User: A tryptophan sits in a loop at the binding site of my target, an L,D-transpeptidase family protein. What does this site want from a 94-residue minibinder?

Target: MEWPVKAKAATPSEATLVSRMRVSKKAQQIVTVIQNGSSTATLKLWQKTNRGWKNTLTSASRIGAAGIGNSHEGSSTTPKGVYHLSFAFGKAASARTSGMAYRQINRKSYWIEDPHDRQYNTWQNRNWANNKNEHLIDYTKAAPHNQYQLAIVMDNHGQHNGSGFFIHVKNQWATAGCVSINYNDVRTLLSRLGTKAYVVDVQNRAQLQNY

Starting binder: SELEAAKRELMRLARAALKNAKTDEEFDAAMDEIMAFLRELGQAFEEPVKQLRKALYAAHDRRQASGGRDPEQERRDHEFVMGIIRNKFEQLAQ

The predicted pose of the binder on its target:
Amino acid sequence: MEWPVKAKAATPSEATLVSRMRVSKKAQQIVTVIQNGSSTATLKLWQKTNRGWKNTLTSASRIGAAGIGNSHEGSSTTPKGVYHLSFAFGKAASARTSGMAYRQINRKSYWIEDPHDRQYNTWQNRNWANNKNEHLIDYTKAAPHNQYQLAIVMDNHGQHNGSGFFIHVKNQWATAGCVSINYNDVRTLLSRLGTKAYVVDVQNRAQLQNY
Amino acid sequence: SELEAAKRELMRLARAALKNAKTDEEFDAAMDEIMAFLRELGQAFEEPVKQLRKALYAAHDRRQASGGRDPEQERRDHEFVMGIIRNKFEQLAQ
């Protein structure tokens, strides 16, 4: 057995840190989003195998304009912490997943982002909703309005830290708090997600130890 | 330039919304005006809409909750909104 000095001197690998997360006991997939600039991050997909956690996707990400941190409605901040990836949505009638549910966007599809609405922070079908809410079909067009060609919900219900947090298709811009990666990487990510998938958003790798 | 004039007009509309709208109805009307202006800008300003929309409504809601009695928070909210506009136009200029 090596002396404790070697153990203290080594910064654990990201794979080791992921394996030690509390959520790793129940997760089959963990997405890490680690900030590396003011509004940029690296996204990685970790999949549980019989030999441990394996990195199966790495993607350059745009995150909230204010970075990762303690978010609230309108803060342009990507919410720090661990969130269940609850379902996906997009333009196409269907999408390939490993068990994650998928919903097709239509002209009545809204994400309710009005904090005074009883259906706050949920998907709803409505004939109309005011400017506080997101009309999802508006972002199923060609670039630069293609953010919701494919997206995955980061479920922060009950956290009181804002609304409408997704992993979605990126463009050249920072987001209002979502995590964004290129289209092909969203497709690949979704194809590997099931019902026990989580994302962790942190400002640096060491912070994974807190979750 | 056309881009600089658009920035100044958007900042004027946002400032007016934050300072002049005293009711939710007045703010919604101001937001309709801002959204119409952003639509006129077309491809030049499409992505910032979500950031700006959320920031403006959050600022309005905080002012309503405080009854206008937290001027330091209102100043911080104003600067945050203007920063969003400035940053997006800087990115567009590149």

Expert: That is the target's Trp173, which meets the binder's third and fourth helices. The third helix also lays charged side chains against neighbouring target loops. All structures and binding outcomes here are computed predictions, not measurements.

User: Is changing the binder's Glu46 to Gln an upgrade?

Expert: Yes, a predicted upgrade, and it becomes the baseline, the best design so far. Both versions of this loop residue hydrogen-bond to the target's His145 and rest against it. Removing the negative charge may help, but the contacts don't explain the gain.

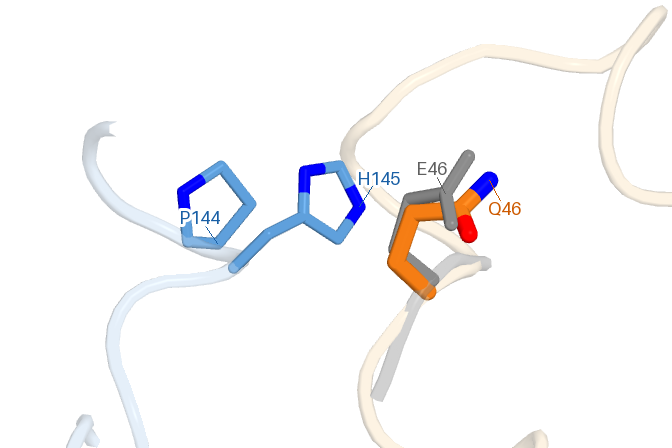
Glu46 to Gln, with the old side chain gray, the new one orange, and target Pro144 and His145 blue. In every panel, a dashed line is a polar contact in that particular model; the text counts only contacts that most of the models share.

User: Do Glu47 to Tyr and Gln51 to His together weaken or strengthen binding?

Expert: They weaken predicted binding, so the baseline stays. On the third helix, Tyr47 gives up glutamate's contacts with target Gln147 and Trp173 and only grazes His145. His51 trades a hydrogen bond to the target's Ala174 backbone for one to Ser76. Either change could be responsible.

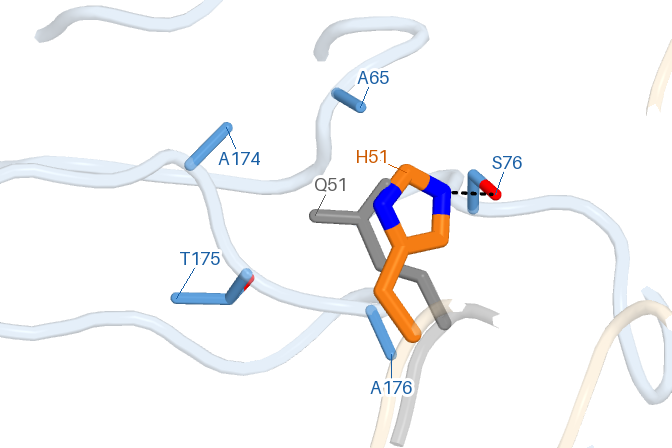
Gln51 to His, with target Ser76, Ala174, Thr175 and Ala176.

User: Should Ala55 to Thr be considered a downgrade?

Expert: Yes, a large predicted downgrade. This third-helix alanine just brushes target Gly74. Threonine hydrogen-bonds to that glycine's backbone, but the binder's Gln51 loses its bond to target Ala174. The branched side chain may nudge the helix out of place.

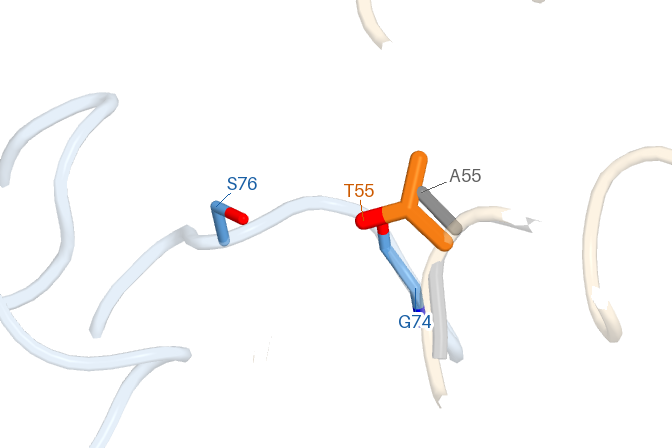
Ala55 to Thr, with target Gly74 and Ser76.

User: What does Arg53 to Asn do to affinity?

Expert: It sharply reduces predicted affinity. From the third helix, arginine forms a salt bridge with target Glu113 and hydrogen-bonds to the backbones of Asn131 and Lys132. Asparagine keeps only the Asn131 bond, probably lacking the reach and charge for the rest.

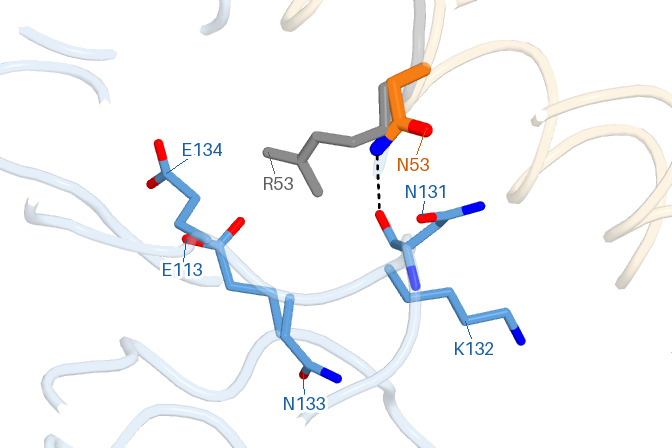
Arg53 to Asn, with target Glu113, Asn131 and Lys132.

User: Is Ala55 to Thr an upgrade when paired with Arg62 to Ser?

Expert: No, a steep downgrade in the predictions. Arg62, further along the third helix, only skims target His72 and Glu73. This variant can't be placed reliably on the target, so its contacts offer no explanation, though Thr55 fares badly alone too.

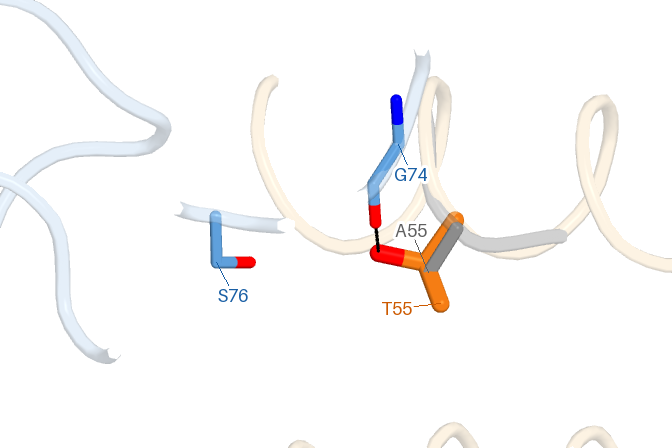
Ala55 to Thr in the paired variant, with target Gly74 and Ser76.

User: Do Asp32 to Leu and Lys50 to Val weaken or strengthen binding?

Expert: They greatly weaken modelled binding. On the second helix, Leu32 loses aspartate's hydrogen bond to target Asn131. On the third, Lys50 pairs with target Glu134 and hydrogen-bonds to Tyr148 and the Gly164 backbone, whereas valine just leans on Tyr139. The binder's Arg53 and Lys54 also have their salt bridges rearranged or reduced. A disrupted polar network is the likely cause, though neither change is isolated.

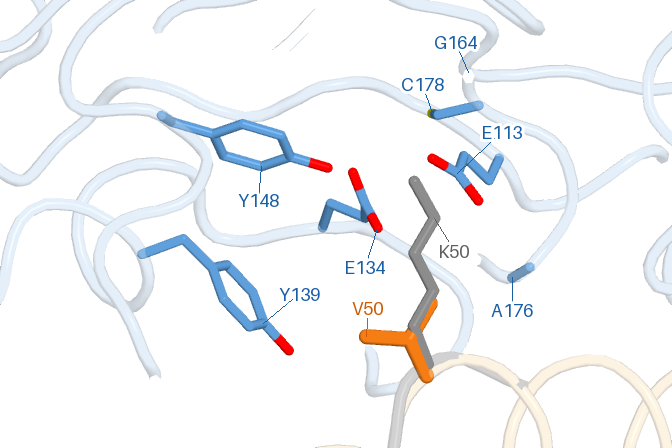
Lys50 to Val, with target Glu134, Tyr139, Tyr148 and Gly164.

User: Should Gln51 to His alone count as a downgrade?

Expert: Yes, a severe predicted downgrade. Glutamine bonds to the target's Ala174 backbone and lies against Thr175 and Ala176. A rigid ring may fit that loop poorly, but no trustworthy bound structure emerges to confirm this.

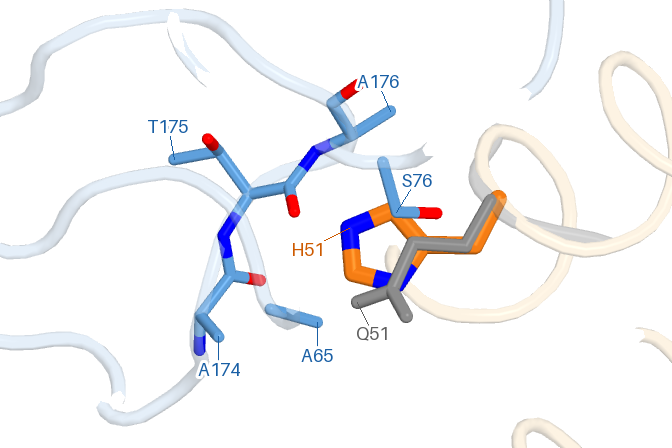
Gln51 to His alone, with target Ala174, Thr175 and Ala176.

User: What do Lys50 to His and Phe80 to His do to affinity?

Expert: They are expected to reduce it greatly. His50 hydrogen-bonds to target Glu134 but, being shorter and mostly neutral, lacks lysine's salt bridge and its bonds to Tyr148 and Gly164. On the fourth helix, His80 replaces packing against target Ser75 with hydrogen bonds to Gly74 and Ser76. The two effects can't be separated.

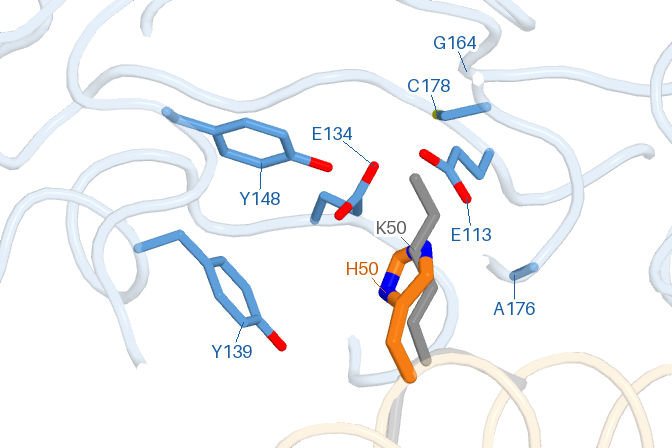
Lys50 to His, with target Glu134, Tyr148 and Gly164.

User: Is Phe80 to Tyr an upgrade?

Expert: No, a major computed downgrade. Tyrosine hydrogen-bonds to target Ser76 instead of resting on Ser75. The binder's Gln51 also turns to Ser76, leaving target Ala174 and Thr175. The added hydroxyl seems to disturb more than it contributes.

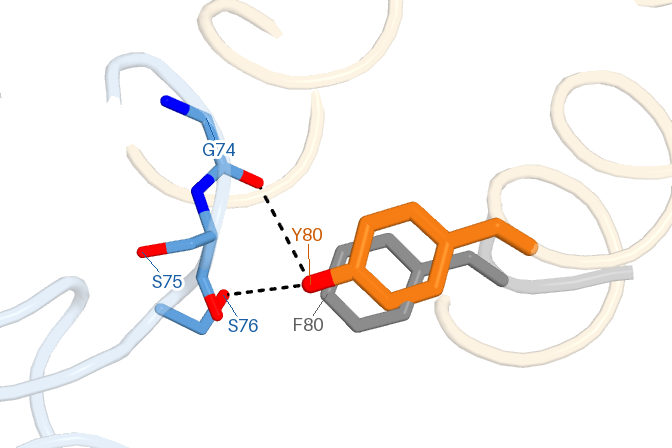
Phe80 to Tyr, with target Gly74, Ser75 and Ser76.

User: Does Ala44 to Phe weaken or strengthen binding?

Expert: It strengthens predicted binding and joins Gln46 in the baseline. Neither residue at this loop position touches the target consistently. Elsewhere, the binder's Leu92 settles against target Trp173, while its Gln43 leaves target His145. The benefit may be indirect, perhaps through the loop's shape.

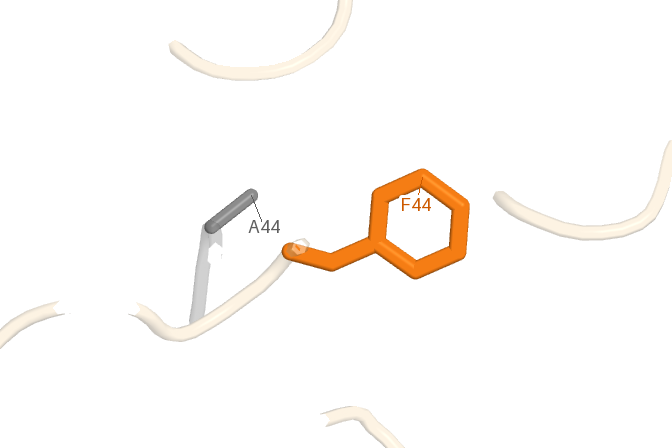
Ala44 to Phe, with no target residue near enough to draw.

User: Would Lys54 to Ser be a downgrade from that baseline?

Expert: Yes, a large one by prediction. This third-helix lysine forms salt bridges with target Glu73 and Glu113 and hydrogen-bonds to Ser163. Serine loses all of these and merely grazes target Gly74. That acidic patch appears to need a long, positive side chain.

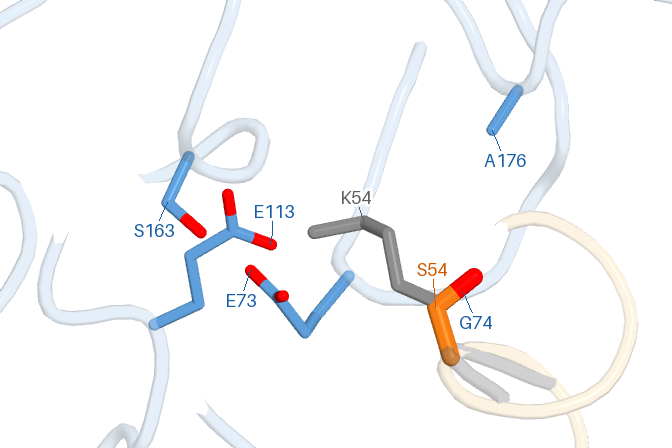
Lys54 to Ser, with target Glu73, Gly74, Glu113 and Ser163.

User: What do Pro48 to Leu and Gln91 to Leu do to affinity?

Expert: They cut computed affinity substantially. Position 48, on the third helix, has no lasting target contact either way, and position 91, on the fourth, stays against target Trp173. The binder's Arg53 loses its bond to the target's Asn131 backbone, but the contacts explain little else. Proline might help shape the helix's start, although either change could be at fault.

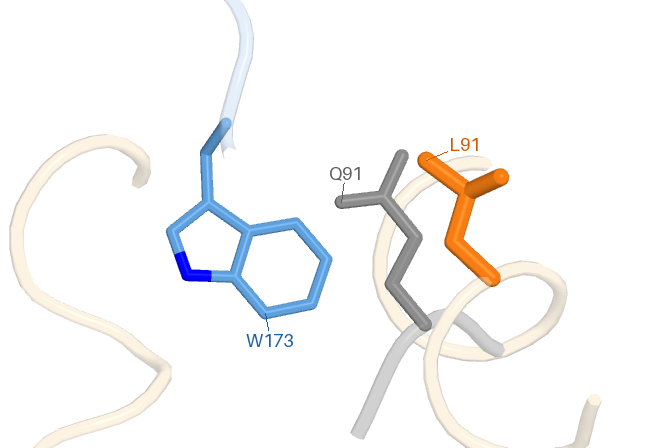
Gln91 to Leu, with target Trp173.

User: Is Phe80 to Ile an upgrade?

Expert: No, a large predicted downgrade. Isoleucine loses the contact with target Ser75 and finds no stable replacement. Taken with the tyrosine and histidine variants, this suggests the position suits a flat ring without polar groups.

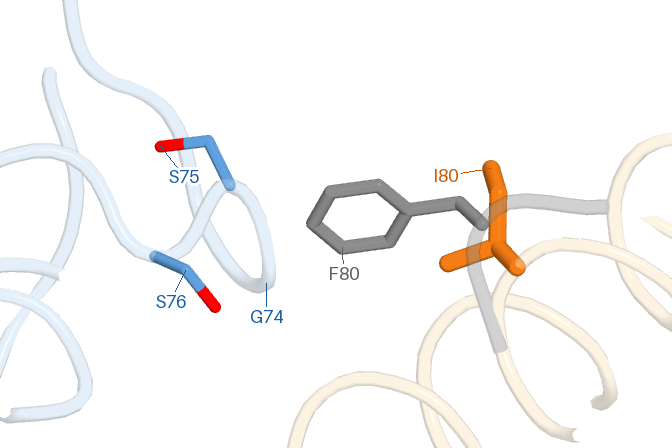
Phe80 to Ile, with target Gly74, Ser75 and Ser76.

User: Do Glu47 to Asp and Lys88 to Phe weaken or strengthen binding?

Expert: They strengthen modelled binding, and both enter the baseline. In the previous baseline, Glu47 only rests on target Trp173. The shorter aspartate keeps that contact and hydrogen-bonds to target Gln147 and Asn171, as glutamate does in the starting design. On the fourth helix, Phe88 replaces lysine against Trp173, plausibly a better match of ring to ring. The binder's Phe45 also gains contacts with target Asp138, His145 and Gln147, while its Lys50 and Lys54 shed some hydrogen bonding. Neither change can take sole credit.

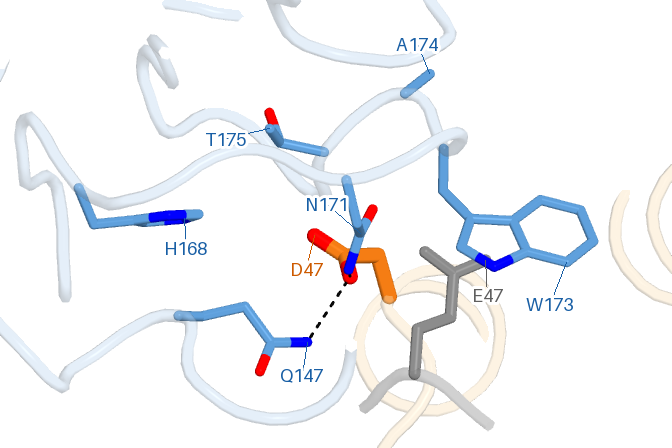
Glu47 to Asp, with the old binder overlaid on the new pose, beside target Gln147, Asn171 and Trp173.

User: Should Ile84 to Leu be considered a downgrade?

Expert: Yes, a predicted downgrade. Both side chains sit on the fourth helix and scarcely reach target Ser76. The binder's Arg53 gains a salt bridge with target Glu134 and stops resting on Asn131, but the contacts give no clear cause.

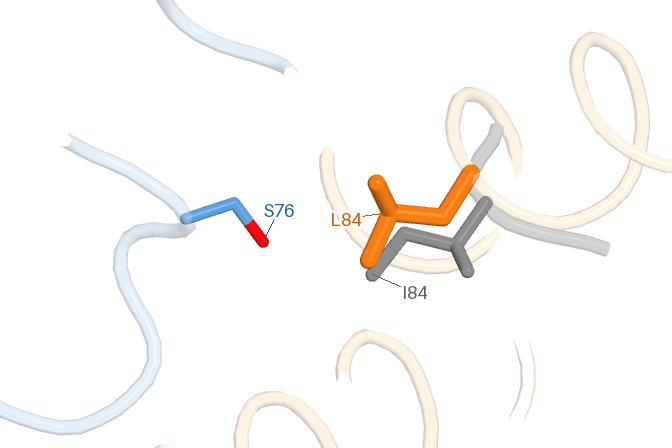
Ile84 to Leu, with target Ser76.

User: Which design comes out best, and what does this target want?

Expert: The best carries Ala44 to Phe, Glu46 to Gln, Glu47 to Asp and Lys88 to Phe. It is predicted to bind far better than the start, with a confidently modelled interface.

Final binder: SELEAAKRELMRLARAALKNAKTDEEFDAAMDEIMAFLRELGQFFQDPVKQLRKALYAAHDRRQASGGRDPEQERRDHEFVMGIIRNFFEQLAQ

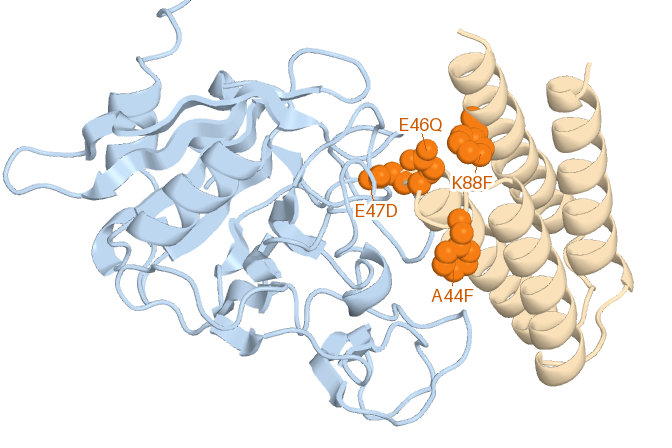
The whole final complex, with the target pale blue, the binder pale orange and the changed side chains as orange spheres.

The predictions favor long, positive side chains at binder positions 50, 53 and 54, facing the target's acidic loops. They also favor glutamine at 51 against the target's backbone, a small alanine at 55, phenylalanine at 80 and isoleucine at 84. Around the target's Trp173, they prefer the binder's Asp47 and Phe88 together, with Phe44 and a neutral Gln46 in the adjoining binder loop.

They disfavor shortening the positive side chains, putting histidine at 51, placing leucines at 48 and 91 together, and adding polar groups at 55 or 80. New hydrogen bonds to the target's Gly74 or Ser76 repeatedly accompany weaker predicted binding, so an added bond is worth weighing against the contacts it displaces.